Target, a PTS EIIB type-2 domain-containing protein: MKIMAVCGSGLGSSFMMEMNIKKVLKAMDMTADVEHADLGSVTPDVADVFVMAKDIAYSANLPPEKVIIINNIIDLKEVEQKIRDYFNK

Starting binder, a nanobody (VHH): QVQLVESGGGLVQAGDSLRLSCAASGLTETPSNMGWFRQAPGREREFVASISYGGSTEYGTDSVKGRFAISRDNAKNTMYLQMNSLKPEDTAVYYCAASLRVRPGISRSYWGQGTQVTVSS

Structure prediction before any mutation:
Amino acid sequence: MKIMAVCGSGLGSSFMMEMNIKKVLKAMDMTADVEHADLGSVTPDVADVFVMAKDIAYSANLPPEKVIIINNIIDLKEVEQKIRDYFNK
Amino acid sequence: QVQLVESGGGLVQAGDSLRLSCAASGLTETPSNMGWFRQAPGREREFVASISYGGSTEYGTDSVKGRFAISRDNAKNTMYLQMNSLKPEDTAVYYCAASLRVRPGISRSYWGQGTQVTVSS
């Protein structure tokens, strides 16, 4: 399984988002490859799930069922909740 | 295998300077972005500074900006953090991170093991 962190700007936010996703996956005892990309580089076929901030999600042109929208990407509690909700269906 | 190794940490007194280094090895190409993070005891890891391949920099807080300076030597695949006017609140484990391109527009982050910086009053 491959999870893509999609970032719009800010060099530090890319590292933080990927780190927070990995922390949550470890807490869930879940294995996935985590990578990151800028918005202009993503197509639906490059990952199974996409994680991104709300403000760039409107421009992503991705299937909504593959997208996890985070309001505050540095809020580990939100990141955990949204990822858990996605995979618990 | 990509490895990042931090060095230059230690015990210093308030007001002192330290220079941290992060050497990257096992690379297929020069990292697009590199950065420093720190984690103080009982706190979450926080962003300190980052630098792009082209030299564009970003700093995490105003208290770091003006005291810390990030730089990189692309030929050596090494990043530096010059830390001046150190304060006890700068005490933390400092981690380096690098972003390597794995496909056009897609990258993977790698992290070092960390180096301890302790600033006594």

Residues are numbered sequentially along each chain, not by an antibody scheme. All structures and outcomes here are computational predictions, and none has been tested experimentally.

One side of the site is hydrophobic, formed by the target's Leu11 and Gly12 in a loop and Phe15, Met16 and Met19 on a helix. The starting binder covers it with framework residues Phe37, Arg45, Phe47 and Trp111, along with parts of each CDR. The other side is more polar: here CDR3 runs beside the target strand carrying Glu35 and His36 and reaches toward the target's Met4 and Val46.

Each design is made from, and compared with, the best one so far, called the parent.

## Design 1: Ala98Pro

Ala98Pro, in CDR3, is predicted to impair binding. The alanine only grazes target Phe15, and the proline makes no lasting contact. The binder's neighboring Ala97 also loses its packing against that ring, which suggests that proline's constrained backbone distorts the base of the loop. The edit is dropped.

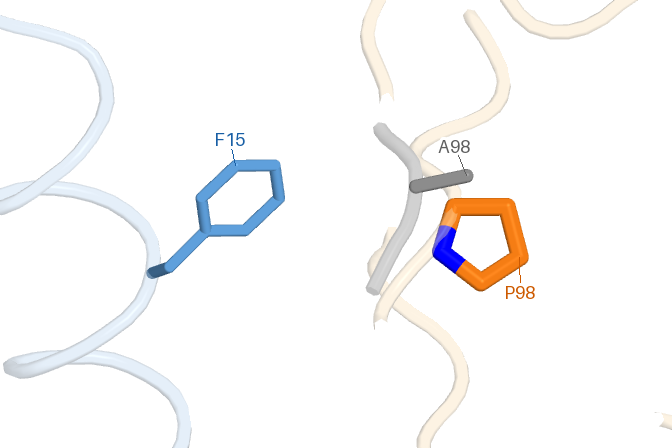
Ala98Pro near target Phe15, with the old side chain in gray, the new one in orange and the target in blue. The close-ups each come from a single predicted structure, whose polar contacts are dashed; only those that persist from model to model count as bonds in the text.

## Design 2: Gly35Ser, Ile106Thr and Arg108Ser

With Gly35Ser in CDR1 and Ile106Thr and Arg108Ser in CDR3, the design ranks far lower and is discarded. In the parent, Gly35 lies just within reach of target Phe15, Ile106 rests against target Met4, Glu35 and Val46, and Arg108 forms a salt bridge to that glutamate. The variant cannot be placed reliably on the target. Losing both hydrophobic bulk and a positive charge is a plausible cause, though the edits cannot be separated.

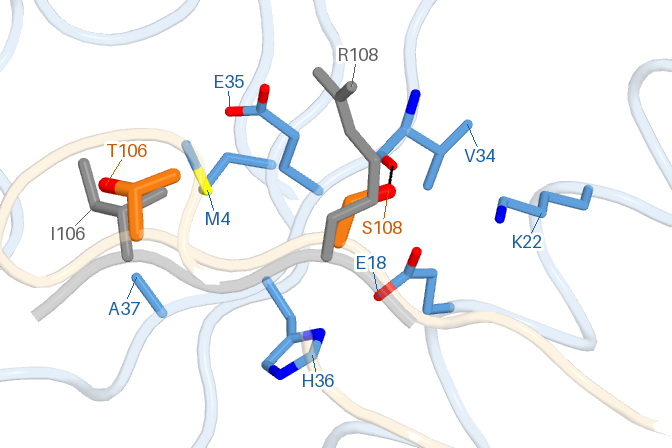
Ile106Thr and Arg108Ser, with target residues including Met4, Glu35 and His36.

## Design 3: Pro104Ser

The CDR3 edit Pro104Ser leaves predicted binding about the same. Neither residue holds a contact with the target, and the loop appears not to need proline's rigidity here. The parent stays.

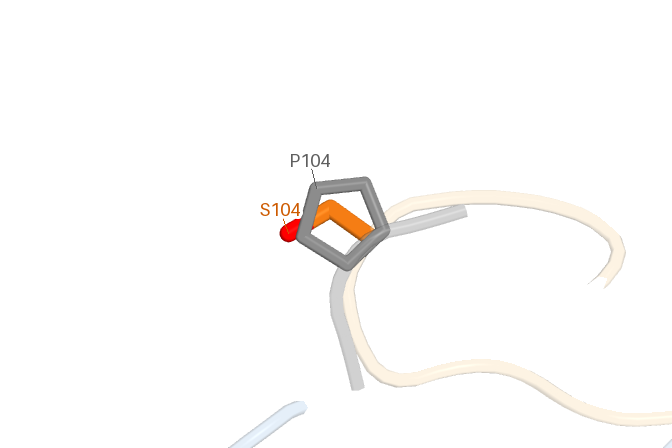
Pro104Ser, with no target residue close enough to draw.

## Design 4: Ser56Phe

Ser56Phe, in CDR2, ranks about level with the parent and is not kept. Serine and phenylalanine both merely brush target Leu11, so the added ring seems to bury little hydrophobic surface.

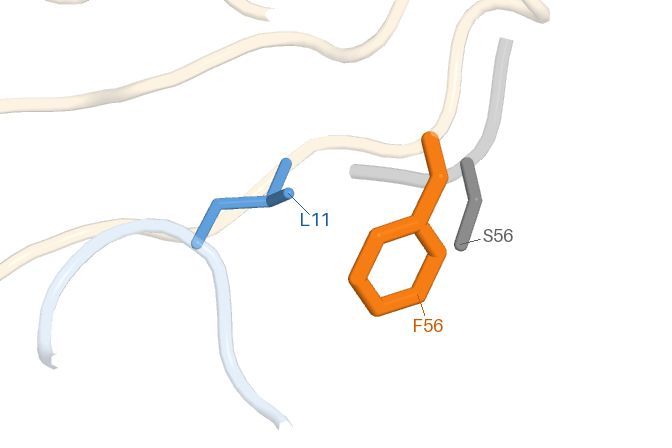
Ser56Phe beside target Leu11.

## Design 5: Ser50Trp, Ser99Thr and Gly105Glu

Combining Ser50Trp in CDR2 with Ser99Thr and Gly105Glu in CDR3 is predicted to destabilize the complex severely. The parent's Ser50 sits against target Leu11, while Ser99 touches target Phe15 and hydrogen-bonds to target His36. Gly105 skims the target's His36, Ala37, Asp38 and Ser41.

No dependable bound arrangement emerges for the variant. Tryptophan may be too large for its space, or glutamate may be repelled by target Asp38, but neither idea is tested alone. None of the edits is kept.

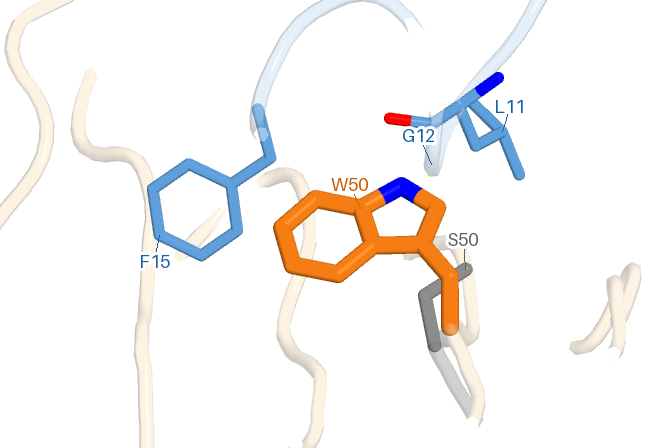
Ser50Trp with target Leu11, Gly12 and Phe15.

## Design 6: Gly35Leu

Predicted binding is essentially unchanged by Gly35Leu in CDR1. Where glycine hardly reaches target Phe15, leucine packs against both that ring and target Leu11. However, binder Asn33 loses target Phe15, binder Glu44 loses its salt bridge to target Lys23, and binder Glu58 loses its hydrogen bond to the target's Leu11 backbone. The gains and losses may cancel, and the parent stays.

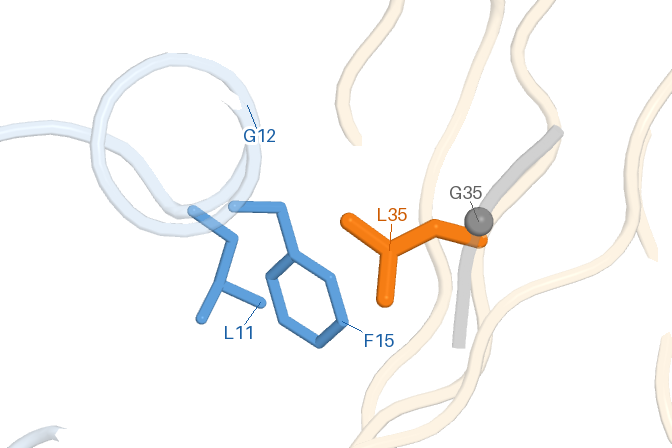
Gly35Leu with target Leu11, Gly12 and Phe15.

## Design 7: Glu58Gly, Ser99Glu and Ser107Pro

The design carrying Glu58Gly in CDR2 and Ser99Glu and Ser107Pro in CDR3 is predicted to bind far worse and is discarded. In the parent, Glu58 hydrogen-bonds to the backbone of target Leu11 and Gly12, Ser99 bonds to target His36, and Ser107 pairs with that histidine backbone to backbone.

The variant's position on the target is uncertain, so any explanation is an inference. Glycine has no side chain to bond with the target loop, and proline lacks the amide hydrogen used in strand pairing. Either could contribute.

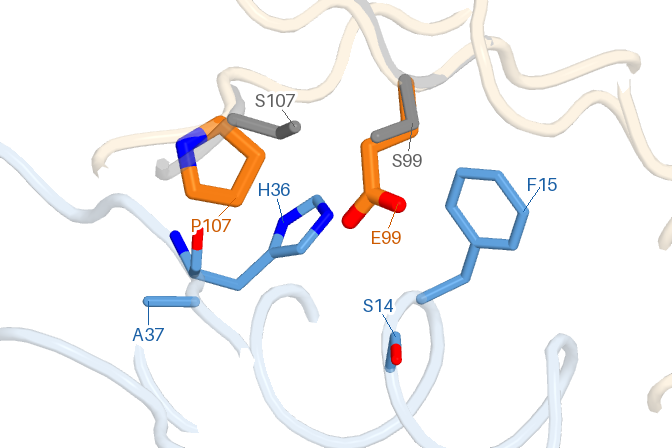
Ser99Glu and Ser107Pro, with the variant overlaid on the parent's pose, and target Ser14, Phe15, His36 and Ala37.

## Design 8: Ile106Trp

Ile106Trp, alone in CDR3, is predicted to impair binding greatly. Isoleucine fits against the target's Met4, Glu35 and Val46, whereas the tryptophan variant has no trustworthy placement. This patch probably suits a compact aliphatic side chain and cannot accommodate a broad indole ring. Ile106 stays.

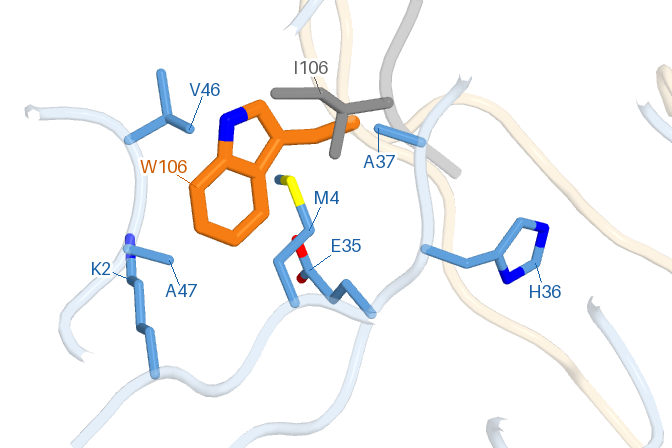
Ile106Trp among target residues including Met4, Glu35 and Val46.

## Design 9: Ser99Glu

On its own, Ser99Glu in CDR3 ranks about the same as the parent and is not kept. Like serine, glutamate touches target Phe15 and hydrogen-bonds to target His36. It also packs against the histidine, while binder Glu58 loses its bond to the target's Gly12 backbone. This tolerance suggests that the drop in design 7 comes from the other edits or from the combination.

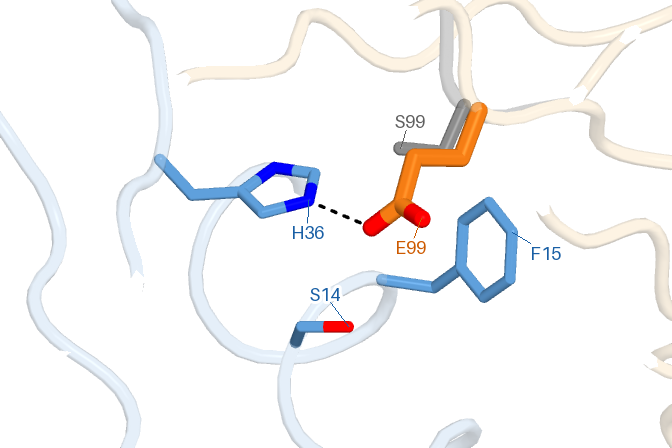
Ser99Glu with target Ser14, Phe15 and His36.

## Design 10: Ser107Tyr

Ser107Tyr, in CDR3, is predicted to stabilize the complex. Tyrosine retains serine's backbone hydrogen bond and packing with target His36. Nearby, binder Gly105 gains a backbone-to-backbone bond with target Asp38, although binder Ser99 loses its bond to the histidine. The aromatic ring may seat the loop so that its pairing extends farther along the target strand. This design becomes the parent.

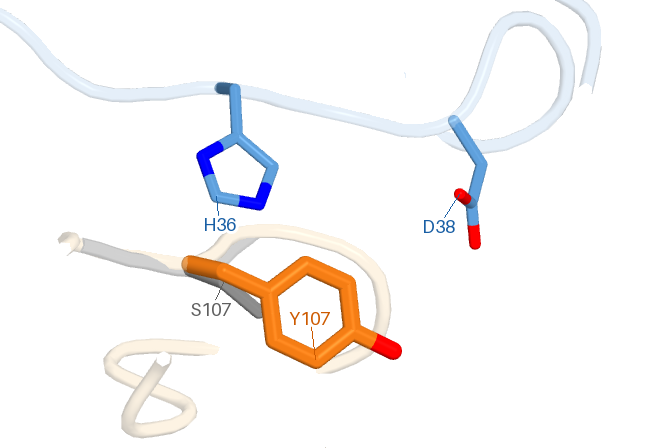
Ser107Tyr with target His36 and Asp38.

## Design 11: Asn33Lys

Asn33Lys, in CDR1, makes little difference to predicted binding. Lysine keeps asparagine's packing against target Leu11 and Phe15 and adds hydrogen bonds to target Ser14 and the Leu11 backbone. Binder Ser99 also regains its bond to target His36. In exchange, the binder loses Gly105's pairing with target Asp38 and Ile106's contact with target Val46. Gains on one side of the site seem to be offset on the other, and the parent stays.

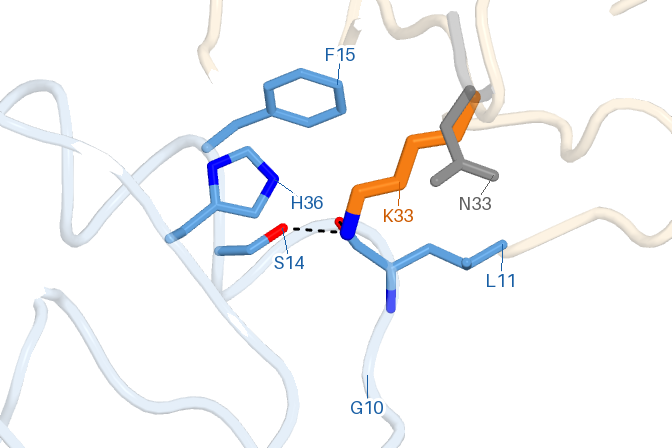
Asn33Lys with target residues including Leu11, Ser14 and Phe15.

## Design 12: Thr30Ser, Gly35Ala and Ser99Ala

Together, Thr30Ser and Gly35Ala in CDR1 and Ser99Ala in CDR3 are predicted to improve binding. Position 30 has no stable target contact before or after. Ala35 now packs against target Phe15, which glycine only grazes, and Ala99 keeps serine's contact with the same ring.

Methyl groups plausibly give that ring a snug, nonpolar surround, and the parent's Ser99 has no hydrogen bond to the target to lose. No single edit can be credited, and all three pass into the new parent.

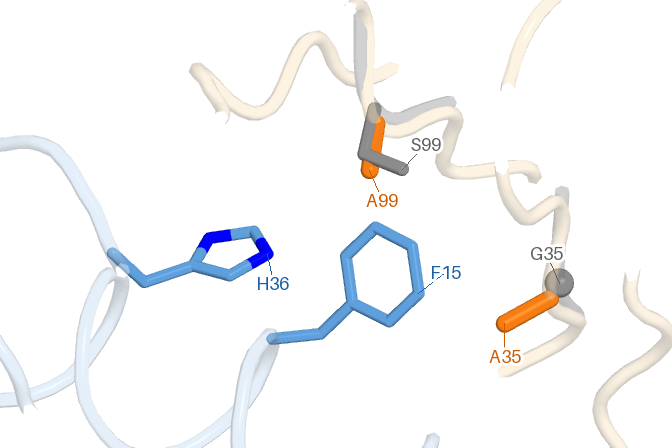
Ser99Ala and Gly35Ala with target Phe15 and His36.

## Design 13: Glu29Tyr

The ranking hardly moves with Glu29Tyr in CDR1. Neither side chain engages the target consistently, which probably explains why trading a charge for a ring matters so little. The edit is not kept.

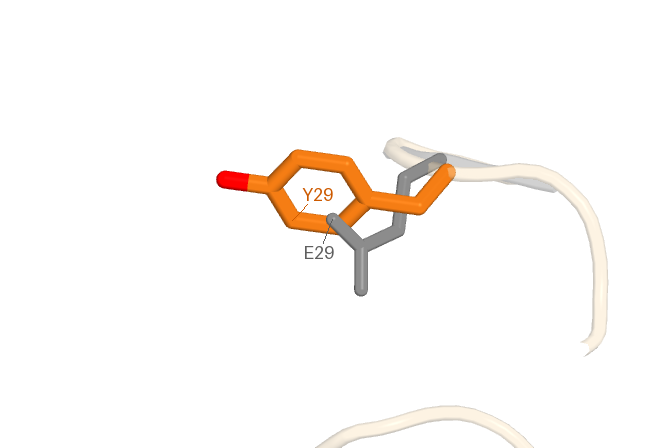
Glu29Tyr, with no target residue near enough to show.

## Design 14: Gly54Ser

With Gly54Ser in CDR2, the design is predicted to bind about as well as the parent. Neither glycine nor serine makes a persistent contact with the target, and the parent stays.

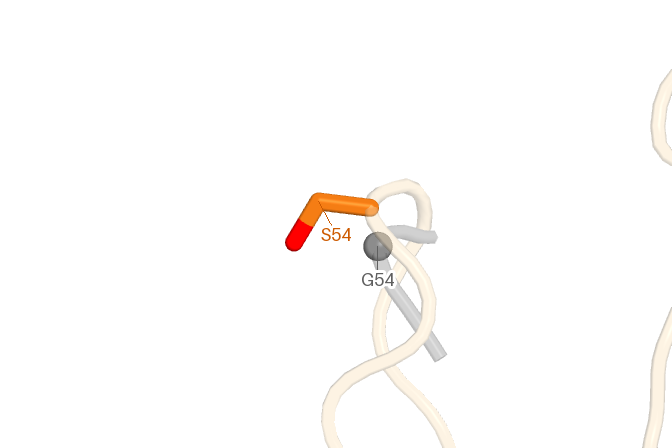
Gly54Ser, with no target residue within drawing range.

## Design 15: Val102Pro, Ile106Tyr and Arg108Tyr

The CDR3 edits Val102Pro, Ile106Tyr and Arg108Tyr together rank far lower and are dropped. All three parent residues meet target Glu35: Val102 lightly, Ile106 while also touching target Met4 and Val46, and Arg108 through packing and a salt bridge. The variant's contacts cannot be assigned with confidence. A ring at 106 may fit poorly, as in design 8, but the lost charge or the new proline could also matter.

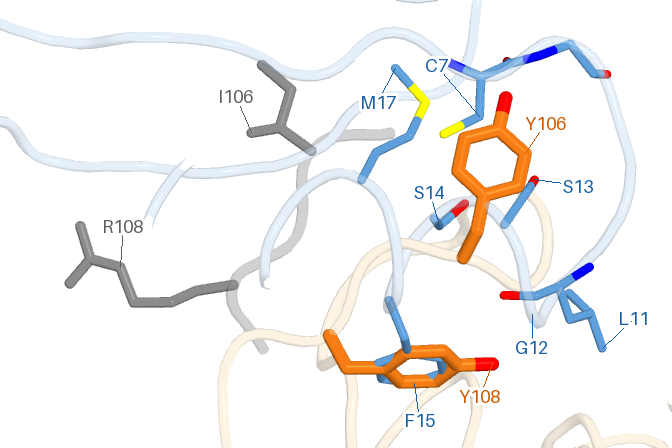
Ile106Tyr and Arg108Tyr, with the variant overlaid on the parent's pose, and target residues including Leu11, Ser14 and Phe15.

## Design 16: Arg108Trp

Arg108Trp, in CDR3, is predicted to destabilize the complex strongly. Arginine lies against target Glu35 and pairs with its charge, while the tryptophan variant finds no reliable binding position. Losing the salt bridge is a likely cause, although added bulk may contribute. The serine and tyrosine in designs 2 and 15 remove the same charge. Arg108 stays.

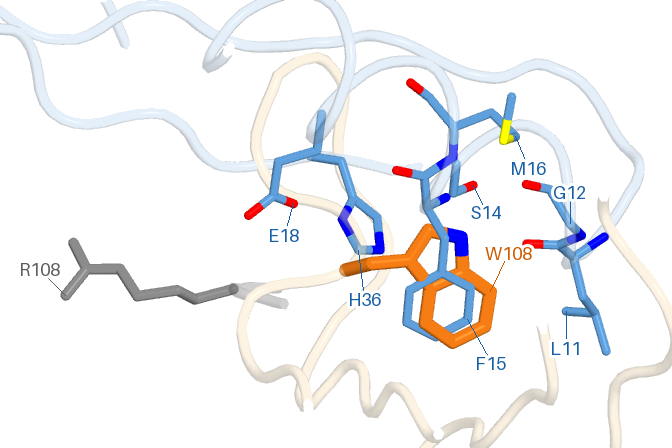
Arg108Trp, with the variant overlaid on the parent's pose, and target residues including Phe15, Glu18 and His36.

## Design 17: Asn33Lys

Made on the current parent, Asn33Lys in CDR1 is predicted to improve binding and is kept. Both asparagine and lysine pack against target Phe15. Elsewhere, target Leu11 gains contact with binder Phe47 and loses it with binder Ser50. These small shifts do not clearly explain the gain.

The same edit is neutral in design 11, where it costs CDR3 contacts that survive here. The two parents differ only at positions 30, 35 and 99, so its value appears to depend on one or more of those residues.

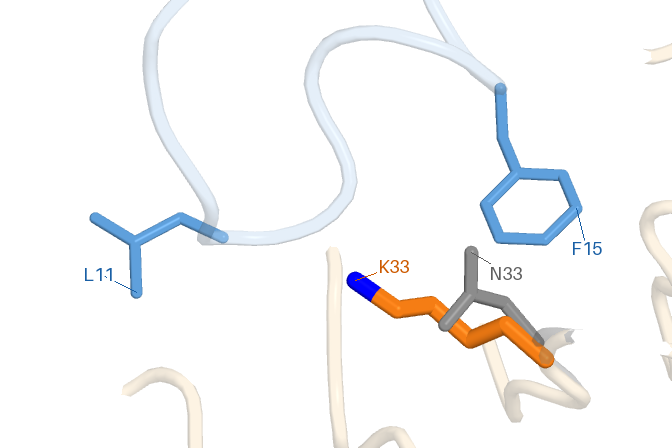
Asn33Lys with target Leu11 and Phe15.

## The resulting binder

Design 17 is the best overall and ranks far higher than the start. It carries Thr30Ser, Asn33Lys, Gly35Ala, Ser99Ala and Ser107Tyr, and its interface is predicted with confidence.

Final sequence: QVQLVESGGGLVQAGDSLRLSCAASGLTESPSKMAWFRQAPGREREFVASISYGGSTEYGTDSVKGRFAISRDNAKNTMYLQMNSLKPEDTAVYYCAAALRVRPGIYRSYWGQGTQVTVSS

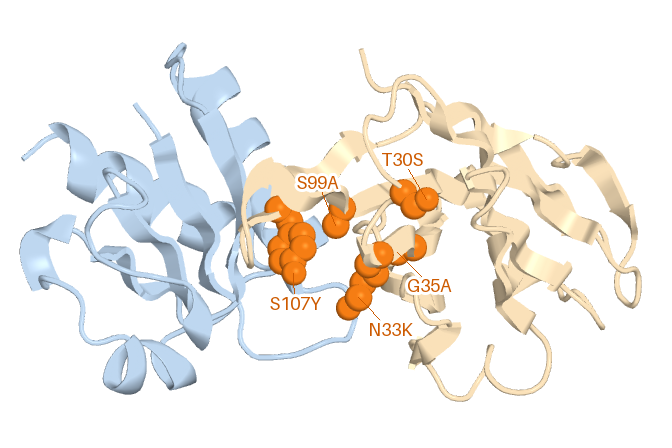
The final complex, with the target in pale blue, the binder in pale orange and side chains that differ from the start as orange spheres.

On the hydrophobic side, the predictions favor close packing around target Phe15. The binder supplies alanines at 35, 97 and 99, aromatic Phe37 and Trp111 and, in this setting, Lys33. Binder Arg45 and Trp111 cover target Met19, Phe47 lies against target Leu11 and Gly12, and Glu58 hydrogen-bonds to that loop's backbone.

Along the target strand, they favor a CDR3 that pairs backbone to backbone, Tyr107 with target His36 and Gly105 with target Asp38. Tyrosine is preferred to serine at 107. Position 106 appears to need a compact hydrophobic side chain for target Met4 and Val46, and 108 a positive one, which joins binder Arg103 in pairing with target Glu35. Binder Ser109, never edited, adds hydrogen bonds to target Glu18 and His36.

The clearest thing to avoid is tryptophan at 106 or 108. Proline at 98 is also disfavored, while Trp50, Gly58, Glu105 and Pro107 are suspect only from combined edits. Edits at the peripheral positions 29, 54, 56 and 104 change little. Overall, the predictions favor a binder that packs closely around target Phe15 while keeping CDR3 paired with the strand.